Designing a minibinder for an Acinetobacter nucleotidyltransferase

The target is a nucleotidyltransferase from Acinetobacter. The site spans helices, strands and nearby loops, mixing hydrophobic and charged side chains.

Target sequence: MIPEFNMAGVIPPIRPEEPGHSPDRSPYITDIKSVVTRFATTPARIDILKGFLSYRKSFYDLGVIEGFQWIDGSFCQDIENIEYRDPDDIDVVTFYYIPQFETKSDKSFIDAFLNLLDSDYTKPLFKVDAYGMQLGTTFSPATVKQLSYWYSMWSHRKSDNIWKGFVQVPLSPEADQQANIFLNEIKIKEDKQ

Starting binder: MRDLSDDDEELAIKFLKSIRDRPKDKDSGFSKPQEKRLLRQLANVFGVDYDEILEAYKEVRDD

Backbone model:
């Protein structure tokens, strides 16, 4: 489960009441339905989640169905109460296995896949600020450096460097189908006045 | 890119050619900052140093 926002309006970096060395810490591994349930709290957030599910489907349509994502940004904060605004997008690093060689040799696959790594493409289309990292490559100093960079950068809020957590969610075409149904059925309490 | 399998190296070259071949006129919106960002994303994708991707990209452009 994703911990509740703490007094600073961020996800806590370690589960509350755990000691500072606890392995039960950010990123918090959960499923896509739990992400939707937790964050589909305003019309703006619902629009972002619809874009996020479409972004994930774009990977599935290319045959990229195994891996997971780290998600972060103001979307993963209590931004409405901290800054009195809606979040604009969701920050995503997708960790994936690229499919069989025949598929990844196709020019249409190459061009489409690059678009999913291009925030100038993904922000207007999906409301996703997109990054990626391939799984299954040789473990190297470069991979350690890049993984440490993402973990370090997403463990602190940009404005004040407060230590915070973020979320991990697997790629799962089947789970996404159920999450889409749930998301389309959500009724926002604000509509009732 | 010494740490990549032959298949991954071939794939990396295909991605670099795709970046090279993107339209670069002023109206397309593809610019040097966007090119650098995509090259950095490829370094992240393949788990290699940015300088290795940049060196490979220069070779792809010179072909």
């Amino acid at each position: 489960m994703i911990p509740e926002f703490n007094m600073a309006g961020v996800i806590p970096p370690i589960r509350p009441e755990e000691p500072g060395h606890s392995p039960d810490r950010s990123p918090y591994i959960t499923d896509i339905k739990s992400v939707v349930t937790r964050f589909a709290t305003t019309p703006a957030r619902i629009d972002i989640l619809k874009g996020f599910l479409s972004y994930r489907k774009s990977f599935y349509d290319l045959g990229v169905i195994e891996g997971f994502q780290w998600i972060d940004g103001s979307f993963c904060q209590d931004i409405e109460n901290i800054e009195y605004r809606d979040p604009d997008d969701i920050d995503v690093v997708t960790f994936y296995y690229i499919p069989q060689f025949e598929t990844k040799s196709d020019k249409s696959f190459i061009d489409a896949f690059l678009n999913l790594l291009d925030s100038d493409y993904t922000k207007p289309l999906f409301k996703v600020d997109a990054y990626g990292m391939q799984l299954g490559t040789t473990f190297s100093p470069a991979t350690v450096k890049q993984l440490s960079y993402w973990y370090s950068m997403w463990s602190h809020r940009k404005s004040d460097n407060i230590w915070k957590g973020f979320v991990q969610v697997p790629l799962s075409p089947e789970a996404d189908q159920q999450a889409n149904i749930f998301l389309n059925e959500i009724k926002i309490k604000e509509d009732k006045q | 890119m010494r740490d990549l399998s032959d298949d991954d190296e071939e794939l990396a070259i295909k991605f670099l050619k795709s970046i090279r071949d993107r339209p670069k006129d002023k109206d397309s919106g593809f610019s040097k900052p966007q090119e650098k960002r995509l090259l950095r994303q490829l370094a992240n994708v393949f788990g290699v140093d940015y300088d290795e991707i940049l060196e490979a990209y220069k070779e792809v452009r010179d072909d």

All structures and binding effects here are computed predictions rather than laboratory measurements. The binder has 63 residues, and any residue numbered higher belongs to the target. Initially, the binder's first helix lies against target I98, I110, F113 and L114, while its second runs from D120 toward Q134. Each candidate makes one or more swaps in the incumbent, the best design so far, and is compared with it.

The first candidate combines R22N, Q34H and L42I. Binder R22, in a loop, hydrogen-bonds to target N115 and forms a salt bridge with D118; in the second helix, Q34 hydrogen-bonds to D120 and L42 grazes L114. The trio is disfavored by the calculation and has no reliable pose. Asparagine, short and neutral, probably cannot replace the arginine, though any of the swaps could contribute.

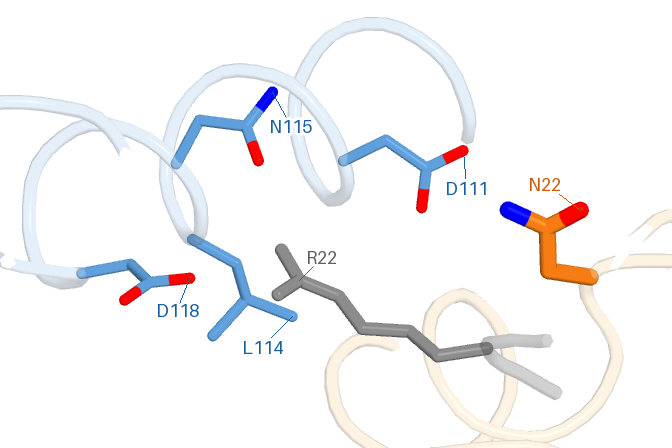
R22N overlaid on the incumbent's pose near target N115 and D118, with the old side chain gray, the new one orange and target residues blue. The close-ups each come from a single predicted structure, whose polar contacts are dashed; the text counts only contacts that most of the models share.

Next is K14A, where a first-helix lysine rests on target I110. This is a far better predicted binder and becomes the incumbent. Alanine keeps the I110 contact, binder D7 gains a salt bridge with K104, and D8 gains hydrogen bonds to Q100 and Q134, although V45 leaves Y96. Removing a long, positive side chain near target K104 may let the helix settle more comfortably.

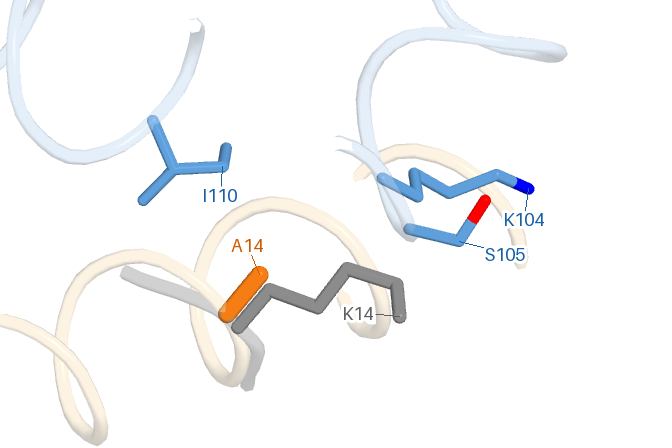
K14A beside target K104, S105 and I110.

E10A and Q41A come together. Binder E10 pairs with target K104, while Q41, in the second helix, hydrogen-bonds to the backbone of L117 and A130 and leans on Y131. The swaps are predicted to impair binding severely, leaving no dependable pose. Alanine can supply neither the charge nor the side-chain hydrogen bonds, and either loss could matter.

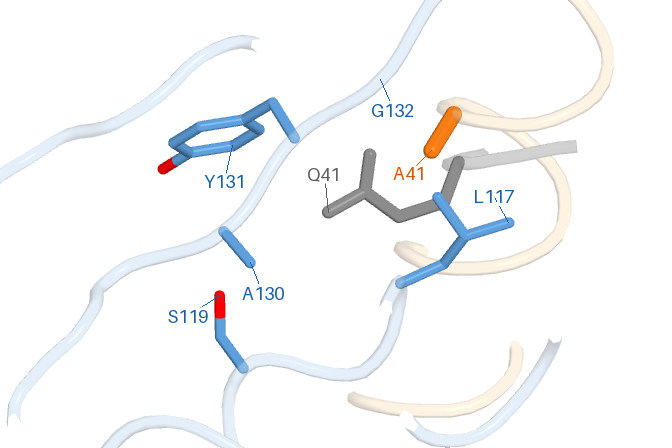
Q41A overlaid on the incumbent's pose, with target L117, A130 and Y131.

Another candidate carries R22K, L42I and G47M. Binder R22 holds target N115 and D118, L42 brushes L114 and L117, and loop residue G47 skims S140, A142 and T143. The calculation strongly disfavors the set and cannot place it with confidence. Lysine keeps the charge but lacks arginine's broad hydrogen-bonding group, and the other swaps may crowd the interface.

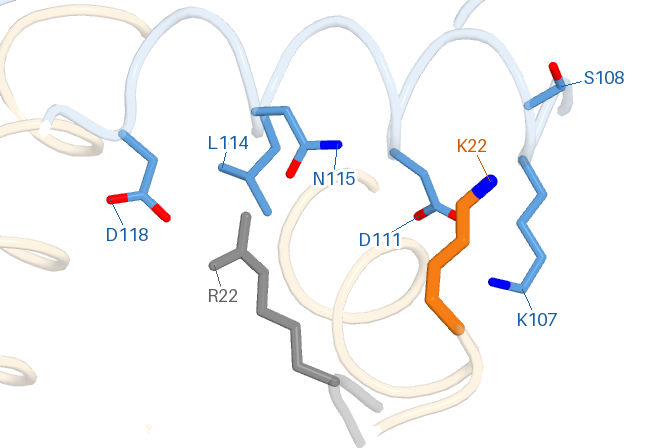
R22K superimposed on the incumbent's pose near target L114, N115 and D118.

F15V changes the first-helix ring that nestles among target I110, F113 and L114. This single swap is expected to reduce affinity sharply. No convincing pose emerges, plausibly because valine, though hydrophobic, is too small to cover the patch.

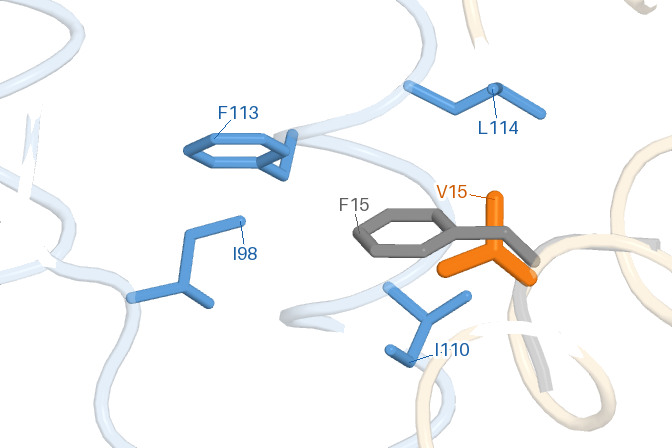
F15V overlaid on the incumbent's pose, facing target I110, F113 and L114.

L11N and V45F alter both interface helices. Binder L11 lies against target I98 and K104; V45 touches L117 and G132 and shares a backbone hydrogen bond with Q134. The result is a much poorer predicted binder whose placement is uncertain. Asparagine may be too polar beside I98, and phenylalanine too bulky where the backbones meet.

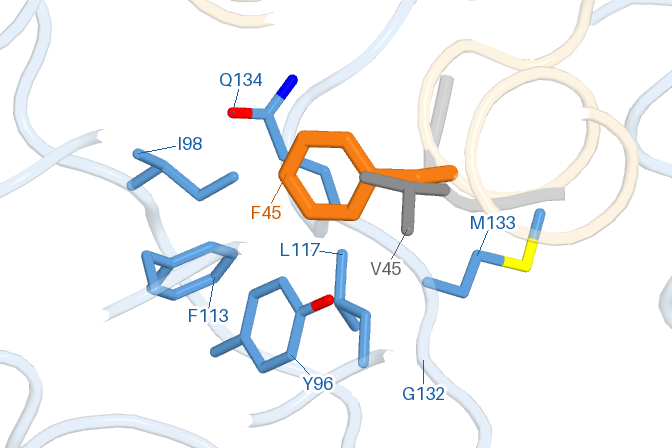
V45F superimposed on the incumbent's pose, with target L117, G132 and Q134.

R22S, G47K and D49K all fall in binder loops. R22 bonds to target N115 and D118, while G47 and D49 make glancing contact around A142. This candidate is heavily disfavored by the calculation, with no trustworthy pose. Serine cannot form the salt bridge, and the new lysines might be repelled by target K145.

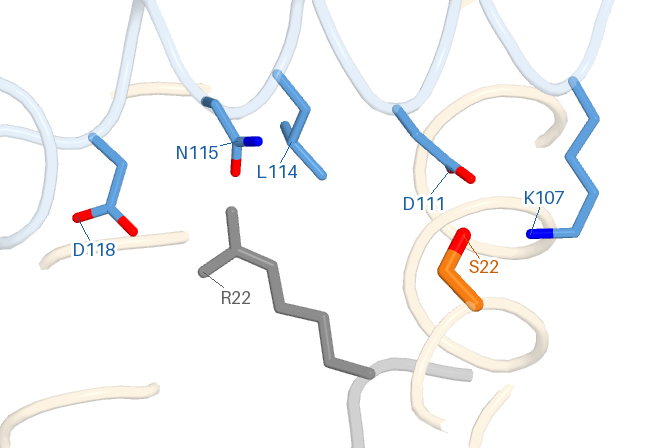
R22S overlaid on the incumbent's pose beside target N115 and D118.

E10R reverses the charge of the first-helix glutamate paired with target K104. It is predicted to impair binding, so the K14A design remains the incumbent. The arginine finds no lasting partner, consistent with trading attraction to the lysine for repulsion.

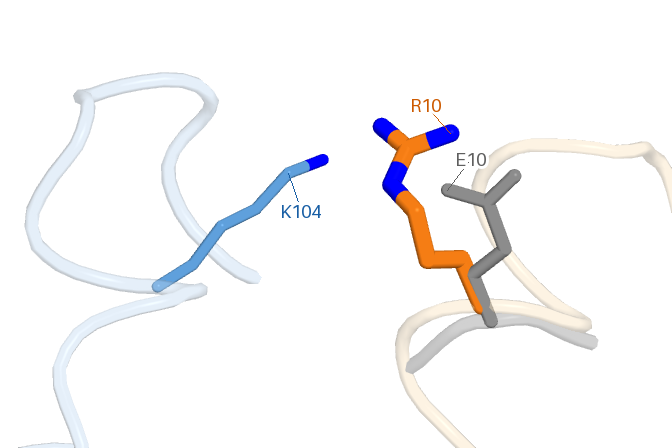
E10R and target K104.

F15A and S18T sit about a helical turn apart. Binder F15 covers target I110, F113 and L114, and S18 hydrogen-bonds to D111. Together the swaps are expected to reduce affinity greatly, and the pose is unresolved. Losing the ring is a likely cause, given F15V, but threonine's own effect is unknown.

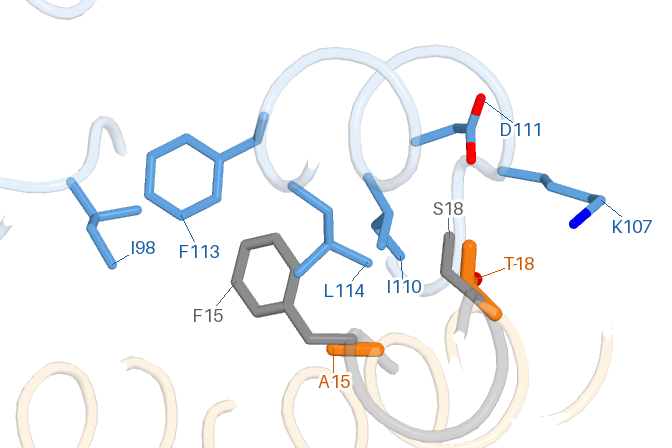
S18T and F15A with target I110, D111, F113 and L114.

D3Y, D49E and E55A are spread along the binder. D3, in the opening loop, hydrogen-bonds through its backbone to target T138, D49 grazes A142, and third-helix E55 has no regular partner. The combination is favored by the calculation, and all three swaps carry forward. Y3 keeps the backbone bond and packs against T138, S140 and P141, while the longer E49 rests on A142 and forms a salt bridge with K145. Either the ring's surface or the glutamate's reach could explain the gain.

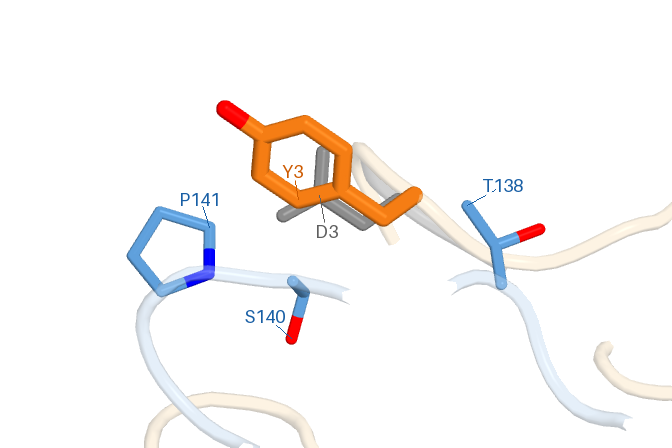
D3Y beside target T138, S140 and P141.

Q41H, N44Y and E49L follow. Binder Q41 bonds to the target backbone at L117 and A130, N44 touches Q146 and W150, and E49 meets A142 and K145. This is a far poorer predicted binder. H41 lies on L117 and Y131 but bonds to the G132 backbone instead, Y44 keeps only Q146, and L49 disengages. Binder D8 also loses Q100, and E10 loses K104. The disrupted polar network seems responsible, though no single swap can be blamed.

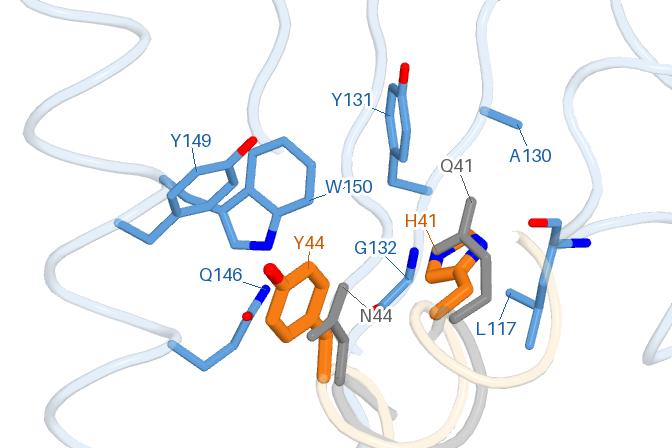
Q41H and N44Y among target L117, A130, Y131, G132, Q146 and W150.

L11D and V48A replace the leucine against target I98 and K104 and a loop valine that skims A142. The pair is predicted to impair binding badly and yields no reliable pose. As with L11N, a polar group may be unwelcome beside I98, even with a lysine nearby, although neither swap at position 11 is tested alone.

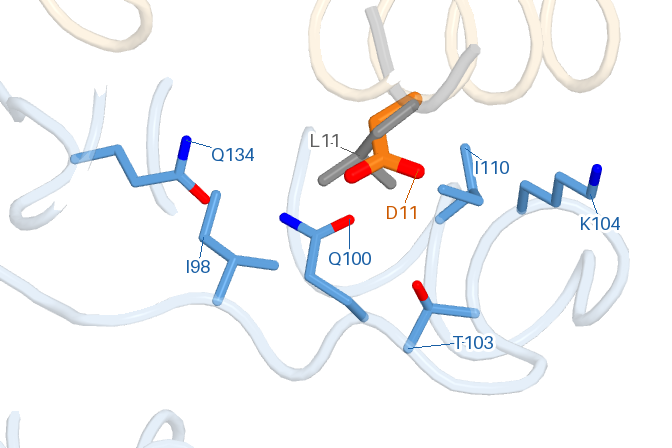
L11D overlaid on the incumbent's pose near target I98, K104 and I110.

Q34R and V45A lie toward opposite ends of the second helix. Binder Q34 rests on target D120, while V45 touches L117 and G132 and bonds to the Q134 backbone. The swaps are expected to enhance affinity, giving a new incumbent. R34 stays against D120 and adds a salt bridge with D118; A45 retains just the backbone bond. Binder L42 now packs against L114, although D8 loses Q100 and E49 loses A142 and K145. Added charge by the aspartates, reduced bulk by the strand, or both may help.

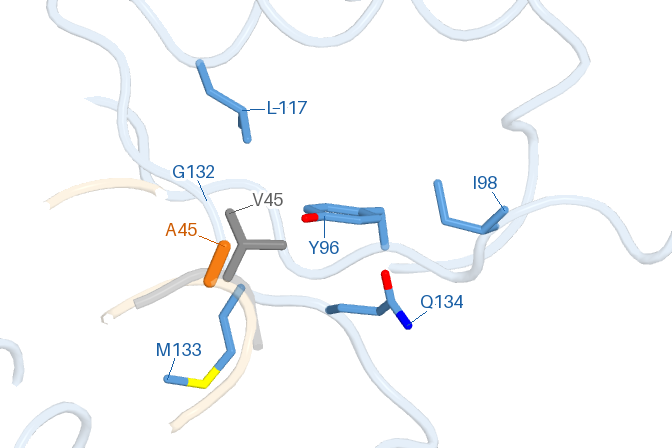
V45A facing target L117, G132 and Q134.

N44I and R61L change a second-helix asparagine hydrogen-bonded to target Q146 and a third-helix arginine with no persistent contact. Predicted binding is about the same, and the incumbent stays. I44 lies against Q146 and W150, while binder L42 loses L114. The new packing perhaps offsets what is given up.

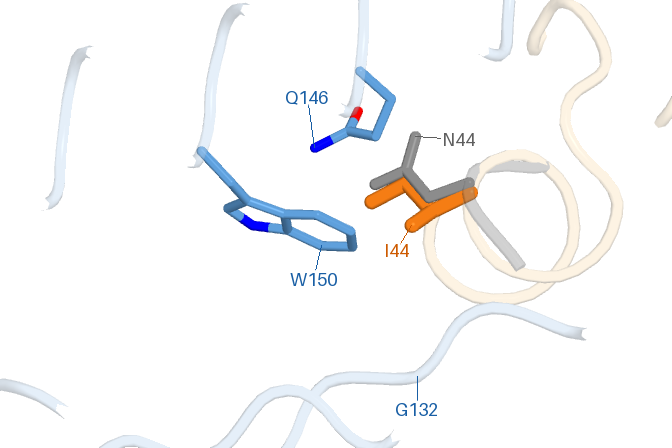
N44I with target G132, Q146 and W150.

Y50F removes a hydroxyl from a third-helix residue that makes no sustained contact with the target. Expected affinity is essentially unchanged, and the swap is not kept. Phenylalanine also stays out of the interface, which probably explains the indifference.

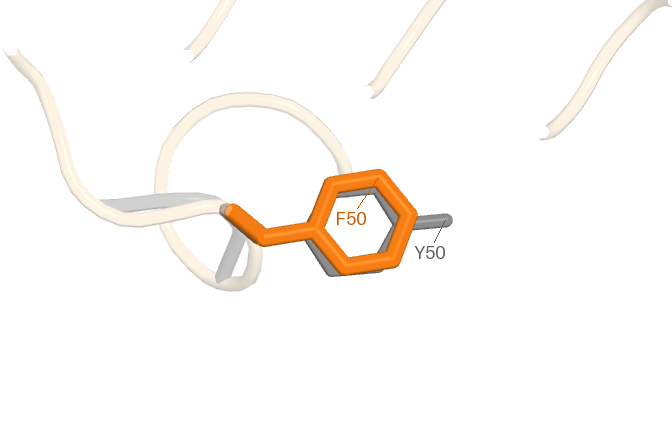
Y50F, with no target residue close enough to draw.

D8H and R22A replace the first-helix aspartate bonded to target Q134 and the loop arginine engaging L114, N115 and D118. This candidate is strongly disfavored by the calculation. H8 packs against F101, G136 and T137, and binder L4 and D7 pick up T137 and F101 respectively, but A22 holds nothing and L42 loses L114. The added packing apparently cannot repay the lost hydrogen bonds and salt bridge.

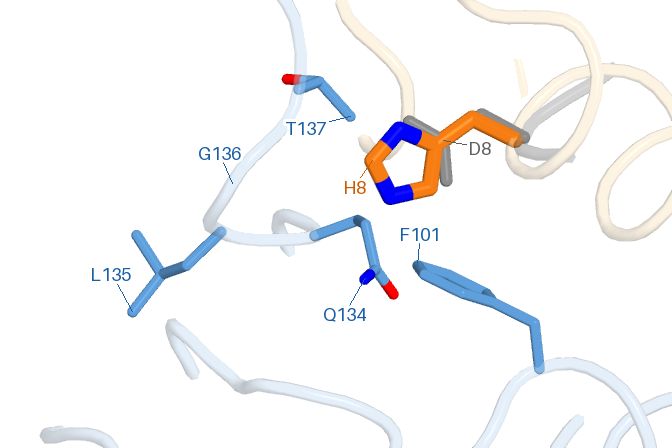
D8H near target F101, Q134, G136 and T137.

The best design overall carries D3Y, K14A, Q34R, V45A, D49E and E55A. It is a far better predicted binder than the start, with a confidently modelled interface.

Final binder: MRYLSDDDEELAIAFLKSIRDRPKDKDSGFSKPREKRLLRQLANAFGVEYDEILAAYKEVRDD

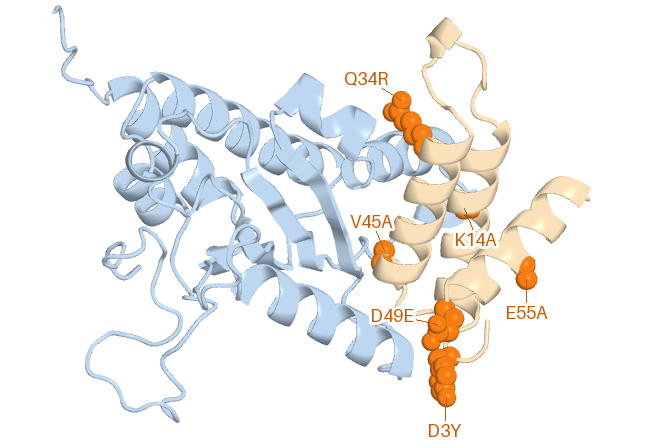
The final complex, with the target pale blue, the binder pale orange and side chains that differ from the start as orange spheres.

For this target, the predictions favor a hydrophobic center: binder L11 against target I98, a large ring at F15 against I110, F113 and L114, and I19, L38 and L42 around L114. Alanine in place of lysine at binder position 14 is the one gain traced to a single swap.

Around that center, they favor complementary polar groups. Binder R22, R34 and R37 face target D118 and D120, acidic residues at positions 7 and 10 suit the surroundings of K104, and Q41 hydrogen-bonds to the target backbone. Tyrosine at binder position 3 and alanine at 45 fit too, though each arrives with other swaps, while positions 44, 50 and 61 show some tolerance.

The calculations argue most directly against shrinking binder F15 or putting positive charge at 10 or 14. Combined swaps also caution against replacing R22 or Q41, making position 11 polar, or adding bulk at 45 and 47.